The target was a bacteriophage T5 Orf172 DNA-binding domain-containing protein from Pricia antarctica, possibly a single domain of it. The binding site lay on two helical stretches and nearby loops, where charged and hydrophobic side chains mingled. Every structure and binding effect described here was computed, not measured.

Target sequence: MPVNDGYVYLVKLPFRNLYKIGRTQYPEVRLKGHVAGSEMLACALCPDYKTVERDLRNRYKSKLVKGREWFNLSVSQIKEVISFLNAGALDMDLLNKIAIIRKQWELIDTFLLSIQIKQRRHYSAMD

The starting binder was a 113-residue nanobody: QVQLQESGGGLVQAGGSLRLSCAASGNTSSIYLVGWYRQAPGKEREFVAAIYRNGGTPYADSVKGRFTISRDNAKNTVYLQMNSLKPEDTAVYYCASNFGRYWGQGTQVTVSS

Backbone model:
Amino acid sequence: MPVNDGYVYLVKLPFRNLYKIGRTQYPEVRLKGHVAGSEMLACALCPDYKTVERDLRNRYKSKLVKGREWFNLSVSQIKEVISFLNAGALDMDLLNKIAIIRKQWELIDTFLLSIQIKQRRHYSAMD
Amino acid sequence: QVQLQESGGGLVQAGGSLRLSCAASGNTSSIYLVGWYRQAPGKEREFVAAIYRNGGTPYADSVKGRFTISRDNAKNTVYLQMNSLKPEDTAVYYCASNFGRYWGQGTQVTVSS
């Protein structure tokens, strides 16, 4: 694998509305290093993956909660990140081997709807 | 440094079409992604469509099937073809590179009913 190629990913913490934008050369190993019950919502092989991860984090910097990597993303932002990662992927065969992404589309839609209902009730009163 | 210049905005009737252009200049070799975003008054800027250097083209759900993004590498220009326009597409449209590292000035699109 070229030295500048690597994976950029989106991980959701269990039981919290927190999302990590991260990078790795070893996505299966990286997922095991997260809190049990964490879900990898998207994972894409990217050229210049360090630059891609930095730019993606900067795009959502107003949602940063902890460190440089944990974000309280809105429903639309979660869908946006997933769409960016899936469309930018270089190795579609690897995406097929990570079948979790396809199976999780239905789960992500249900989960995002539940977050949107909670966020609309909580934050629309502030808007 | 990258400079982005949008053009092609205007007034159009619902059901009509417009083609936006985003011309890039400066250090264009650093650009791996060009995208379109839009902002209606009182709303957050939202993603519309983008094109990767490798050809990937993500679209927002609200524009899939109606909008098409493309590019002309010889001109360093990205195009957004907007068909079947709706009043809710009314916004200032911004071109941006690399997830918003550089932004254009915006071009107004107004869709009358």

Numbering runs sequentially along each chain, not by an antibody scheme. Initially, the binder's Tyr32, Tyr37 and Arg101 faced the target helix bearing Asp55 and Arg59. Its Phe47, Tyr52, Asn54 and Pro58 met the target stretch from Glu80 to Gly88, and its Phe99 bridged the two.

## Design 1: position 52

The CDR2 mutation p.Tyr52Trp ranked better than the start and was kept. Like tyrosine, tryptophan hydrogen-bonded to the backbone of target Phe84 and lay against Ala87 and Gly88. It also packed against Phe84, as binder Leu33 now did, suggesting that the larger ring covered this hydrophobic patch more fully.

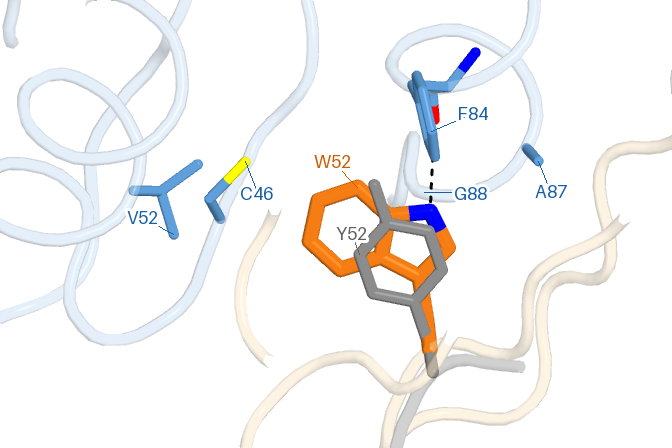
The p.Tyr52Trp mutation, with the old side chain gray, the new one orange, and target residues including Phe84, Ala87 and Gly88 blue. These views use one predicted model apiece and draw its polar contacts as dashes; the text follows the consensus of the predictions, so the two can differ.

## Design 2: position 58

With p.Pro58Ile in CDR2, predicted affinity was essentially unchanged, and proline stayed. Both nonpolar residues touched target Ser83, Phe84 and Ala87. Elsewhere, binder Tyr37 gained a hydrogen bond to target Arg59, while binder Phe47 lost contact with target Glu80.

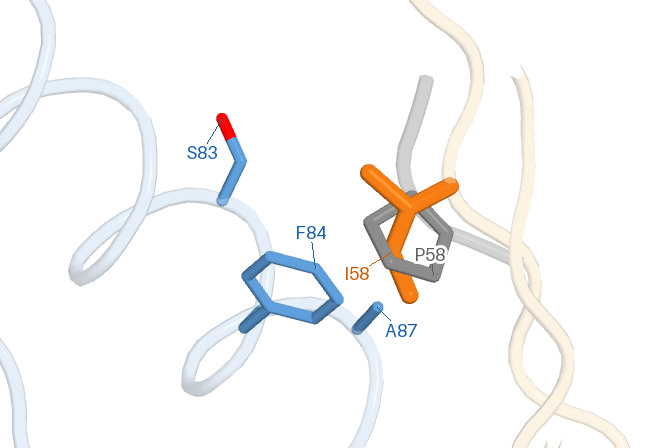
The p.Pro58Ile mutation beside target Ser83, Phe84 and Ala87.

## Design 3: positions 99 and 101

Together, p.Phe99Tyr and p.Arg101Lys in CDR3 ranked far worse and were discarded. Binder Phe99 had nestled among target Asp55, Leu56, Arg59 and Phe84, while binder Arg101 formed a salt bridge with that aspartate. The variant could not be placed reliably. Burying a hydroxyl or shortening the cation's reach might have been responsible.

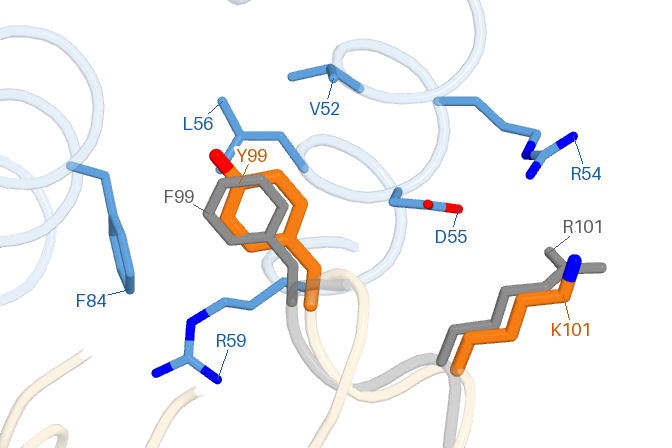
The p.Phe99Tyr and p.Arg101Lys mutations overlaid on the earlier pose, near target Asp55, Arg59 and Phe84.

## Design 4: positions 32 and 58

The predicted effect of p.Tyr32Ile with p.Pro58Leu was positive, making this the best design so far. In CDR1, Tyr32 had touched target Val52 and hydrogen-bonded to Asp55; isoleucine rested against target Thr51 and Val52. Binder Leu58 retained target Ser83 and Phe84 but not Ala87, and binder Phe47 lost target Glu80.

New polar links appeared: a salt bridge from binder Arg53 to target Asp48, and a hydrogen bond from binder Asn98 to target Asp55. Removing the bulky tyrosine may have allowed these, but neither mutation was tested alone.

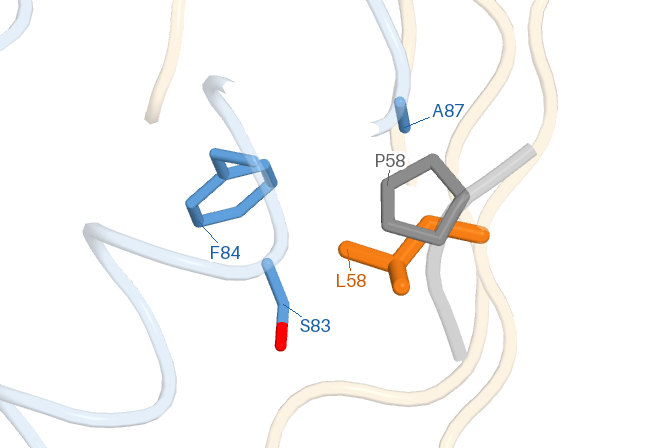
The p.Pro58Leu mutation beside target Ser83, Phe84 and Ala87.

## Design 5: position 101

Predicted affinity was lower with p.Arg101Asn, so arginine stayed. Asparagine still touched target Asp55, but a neutral hydrogen bond replaced the salt bridge. Arginine's attraction to that aspartate apparently outweighed any repulsion from nearby target Arg54.

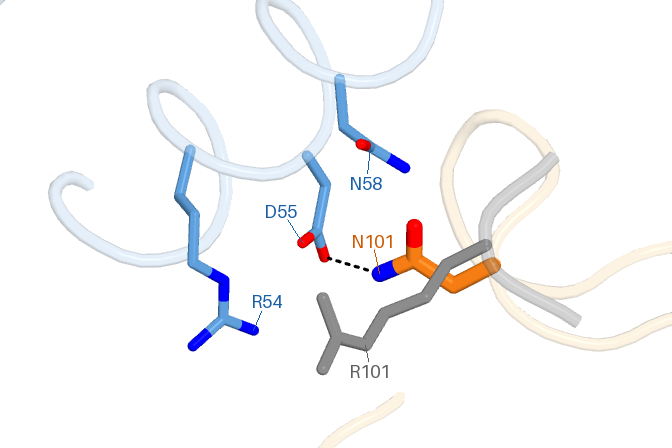
The p.Arg101Asn mutation near target Arg54, Asp55 and Asn58.

## Design 6: positions 58 and 98

Combining p.Leu58Ile and p.Asn98Asp had a strongly negative predicted effect, and neither was kept. Isoleucine added contact with target Ala87. In CDR3, aspartate replaced the hydrogen bond to target Asp55 with a close approach of like charges. The binder also lost its Arg53 salt bridge, Ile32's contact with target Thr51, and a hydrogen bond from the Phe99 backbone to target Arg59. Repulsion between carboxylates was a plausible cause, though not an isolated one.

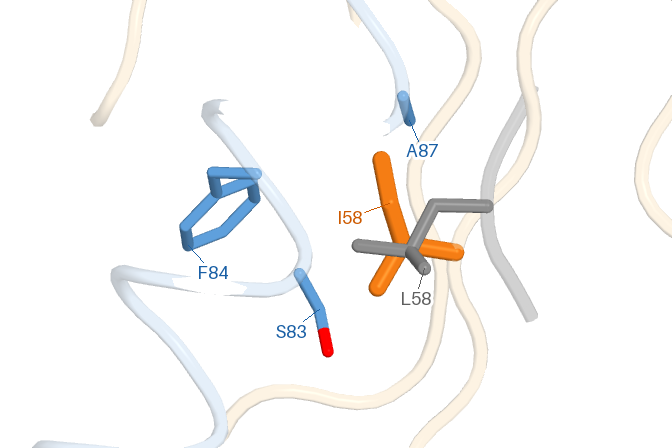
The p.Leu58Ile mutation against target Ser83, Phe84 and Ala87.

## Design 7: positions 54 and 98

The design carrying p.Asn54Asp and p.Asn98His ranked far worse and was dropped. Binder Asn54 had hydrogen-bonded to the backbone of target Gly88 and touched Leu90, while binder Asn98 bonded to target Asp55. No dependable pose emerged. Aspartate lacks the amide's hydrogen-bond donor and histidine is bulkier, so either link might have suffered.

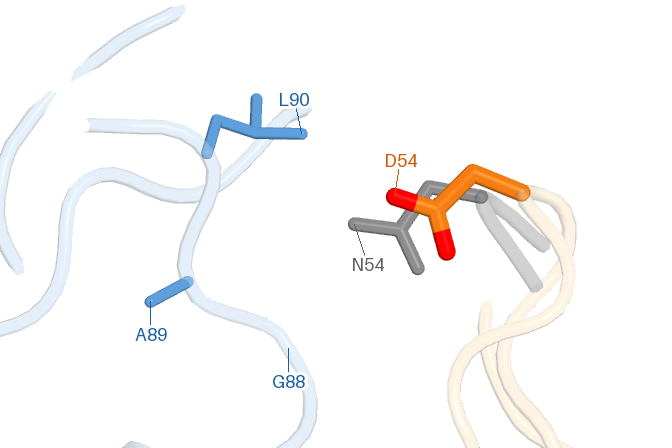
The p.Asn54Asp mutation superimposed on the earlier pose, beside target Gly88, Ala89 and Leu90.

## Design 8: position 58

With p.Leu58Arg, predicted affinity was much lower, and leucine remained. It had covered target Ser83 and Phe84, whereas the variant's placement was uncertain. A long, charged side chain probably suited this patch poorly compared with nonpolar proline, isoleucine or leucine.

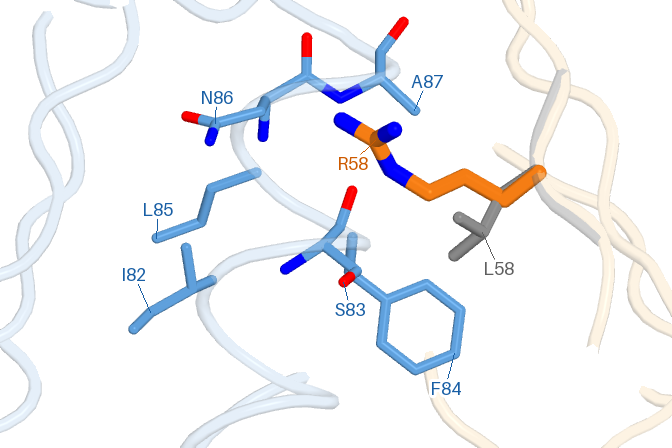
The p.Leu58Arg mutation set onto the earlier pose, near target Ser83, Phe84 and Ala87.

## Design 9: positions 99 and 101

The pair p.Phe99Tyr and p.Arg101Tyr ranked far worse than the best design so far and was rejected. Its contacts could not be assigned reliably. One mutation added a hydroxyl to a ring surrounded by target Val52, Leu56 and Phe84; the other removed the charge paired with target Asp55. Either could have been costly.

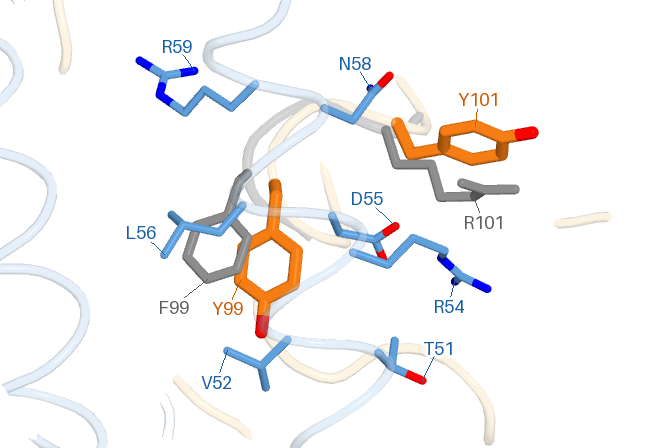
The p.Phe99Tyr and p.Arg101Tyr mutations overlaid on the earlier pose, near target Val52, Asp55 and Arg59.

## Design 10: position 101

The predicted effect of p.Arg101Asp was strongly negative, and arginine was retained. No trustworthy complex resulted. Reversing the charge presumably turned attraction to target Asp55 into repulsion, consistent with a larger penalty than neutral asparagine incurred.

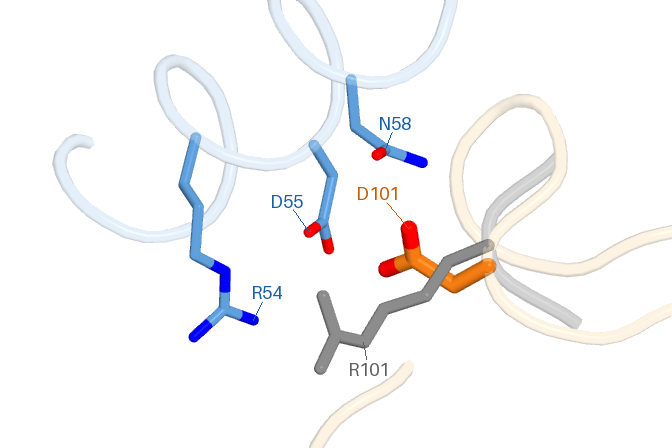
The p.Arg101Asp mutation placed on the earlier pose, by target Arg54, Asp55 and Asn58.

## Design 11: position 98

On its own, p.Asn98Lys ranked far worse and was set aside. Asparagine had hydrogen-bonded to target Asp55, and although lysine offered a complementary charge, the variant had no convincing pose. The position may have required a compact, neutral partner.

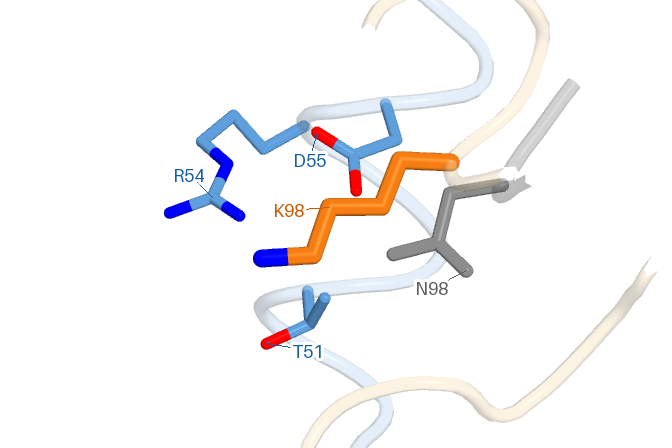
The p.Asn98Lys mutation superimposed on the earlier pose, near target Thr51, Arg54 and Asp55.

## Design 12: positions 52 and 99

Predicted affinity was far lower after p.Trp52Thr and p.Phe99Glu, so both were discarded. The two original rings had each packed against target Val52 and Phe84, among other residues. The new arrangement was uncertain, but losing hydrophobic surface and adding an acid near target Asp55 were both likely liabilities.

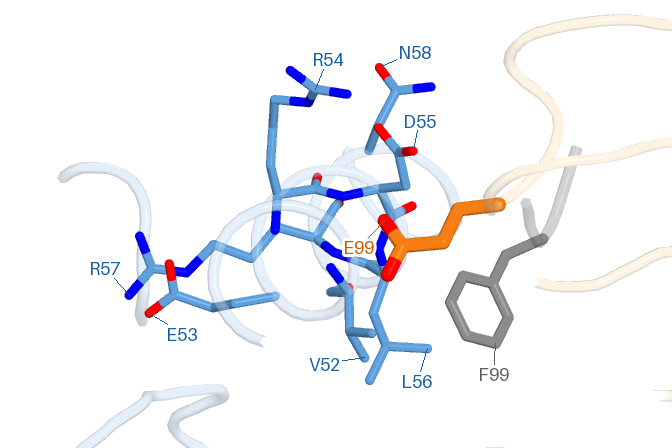
The p.Phe99Glu mutation set onto the earlier pose, beside target Val52, Asp55 and Leu56.

## Design 13: positions 32 and 56

Introduced together, p.Ile32Arg and p.Gly56Asn ranked far worse and were not retained. Binder Ile32 had rested on target Thr51 and Val52, while Gly56 in CDR2 only grazed target Ala87. Without a reliable pose, the cause remained open: charge at a nonpolar contact, the loss of glycine, or both.

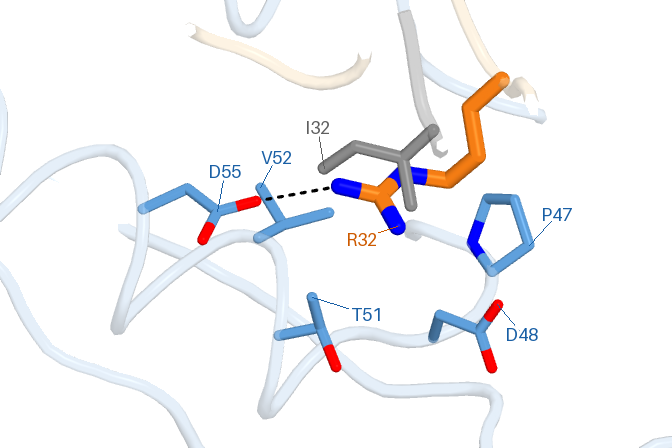
The p.Ile32Arg mutation near target Asp48, Thr51 and Val52.

## Design 14: position 56

The single mutation p.Gly56Phe had a strongly negative predicted effect, and glycine stayed. The parent had merely brushed target Ala87 here, and the variant could not be positioned with confidence. The loop may have needed glycine's small size or unusual backbone freedom.

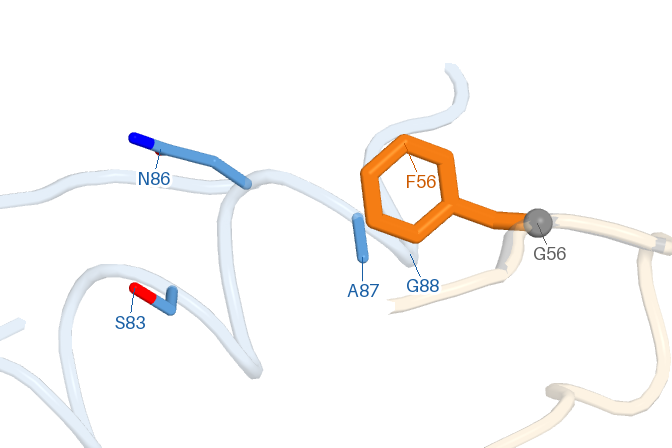
The p.Gly56Phe mutation overlaid on the earlier pose, by target Asn86, Ala87 and Gly88.

## Design 15: position 33

Predicted affinity was higher with p.Leu33Val in CDR1, giving a new best design so far. Leucine had touched target Phe84, whereas valine made no consistent target contact. Binder Trp52 also lost its contact with target Val52 and its hydrogen bond to the Phe84 backbone. These losses did not explain the improvement.

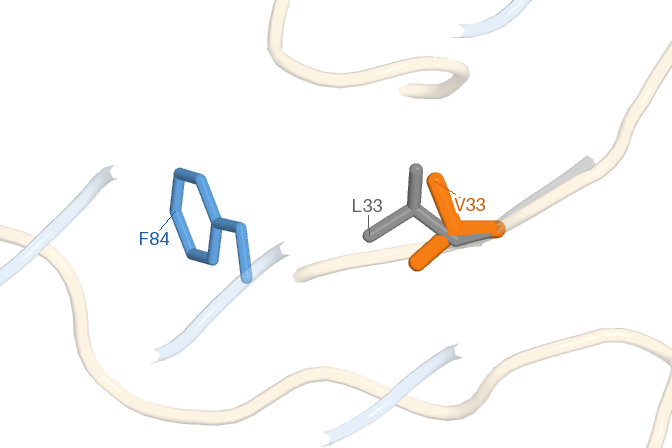
The p.Leu33Val mutation with target Phe84.

## Design 16: position 56

The design with p.Gly56Tyr ranked far worse and was dropped. Tyrosine pressed against target Ala87, which glycine had hardly reached. However, binder Ile32 lost target Thr51, binder Phe99 lost target Val52, and binder Asn54 lost its hydrogen bond to target Gly88. Added bulk seemed to disturb the wider interface, in keeping with the phenylalanine result.

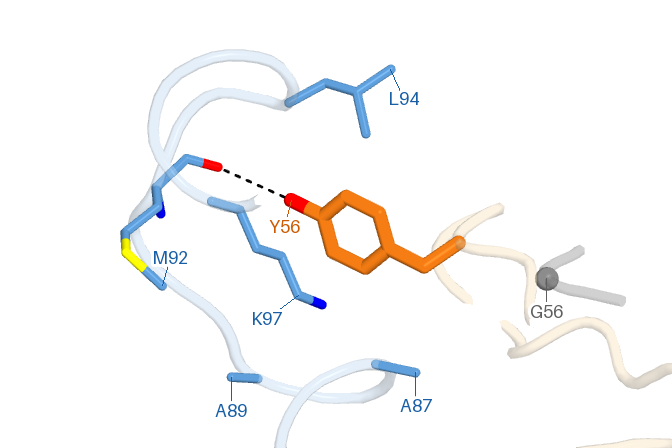
The p.Gly56Tyr mutation near target Ala87, Ala89 and Met92.

## Design 17: position 54

The predicted effect of p.Asn54Ile was roughly neutral, and asparagine remained. Isoleucine exchanged the hydrogen bond to the target's Gly88 backbone for packing against Pro47, Gly88 and Leu90. Nonpolar contact apparently compensated for the lost bond.

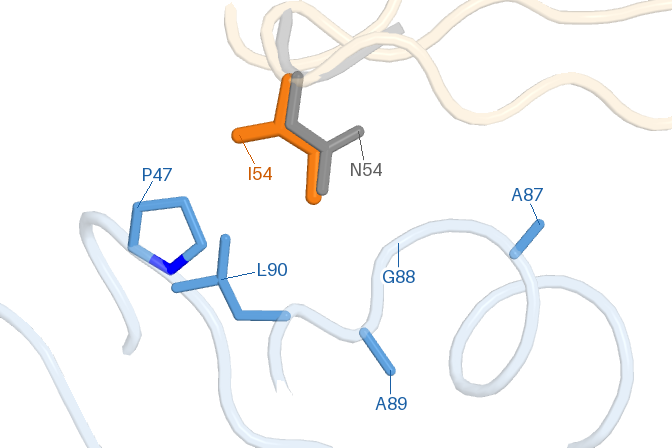
The p.Asn54Ile mutation beside target Pro47, Gly88 and Leu90.

## The final design

Design 15 was the best overall, carrying p.Tyr32Ile, p.Leu33Val, p.Tyr52Trp and p.Pro58Leu. It ranked far better than the start, and its interface was predicted with confidence.

Final sequence: QVQLQESGGGLVQAGGSLRLSCAASGNTSSIIVVGWYRQAPGKEREFVAAIWRNGGTLYADSVKGRFTISRDNAKNTVYLQMNSLKPEDTAVYYCASNFGRYWGQGTQVTVSS

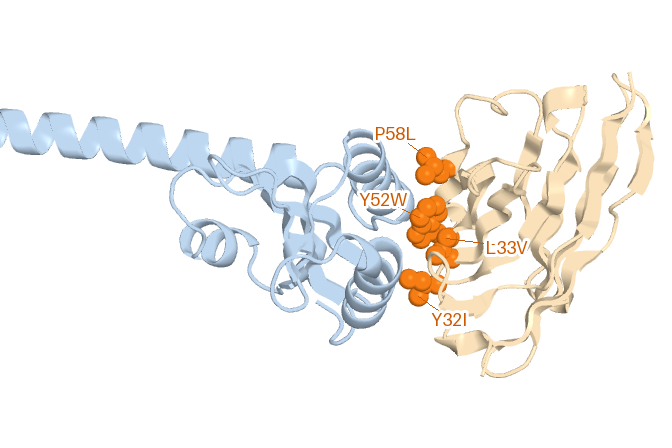
The final complex, with the target pale blue, the binder pale orange, and side chains differing from the start as orange spheres.

## What the target wanted

The predictions favored a hydrophobic cluster around target Phe84, supplied by binder Phe47, Trp52, Leu58 and Phe99. A large aromatic suited position 52, and a nonpolar side chain suited 58. Phe99 spanned both helices, although its unfavorable replacements were tested only in pairs. In CDR1, the preferred design placed isoleucine at 32 against target Thr51 and Val52, with the smaller valine at 33.

Around this cluster, the predictions favored matched polar partners: binder Arg101 and the neutral Asn98 for target Asp55, and binder Arg53 for target Asp48. Binder position 54 accepted either a hydrogen-bonding amide or nonpolar packing. The changes to avoid, on this computed evidence, were acids facing target Asp55 and, in the binder, lysine at 98, arginine at 58 and bulky replacements for Gly56.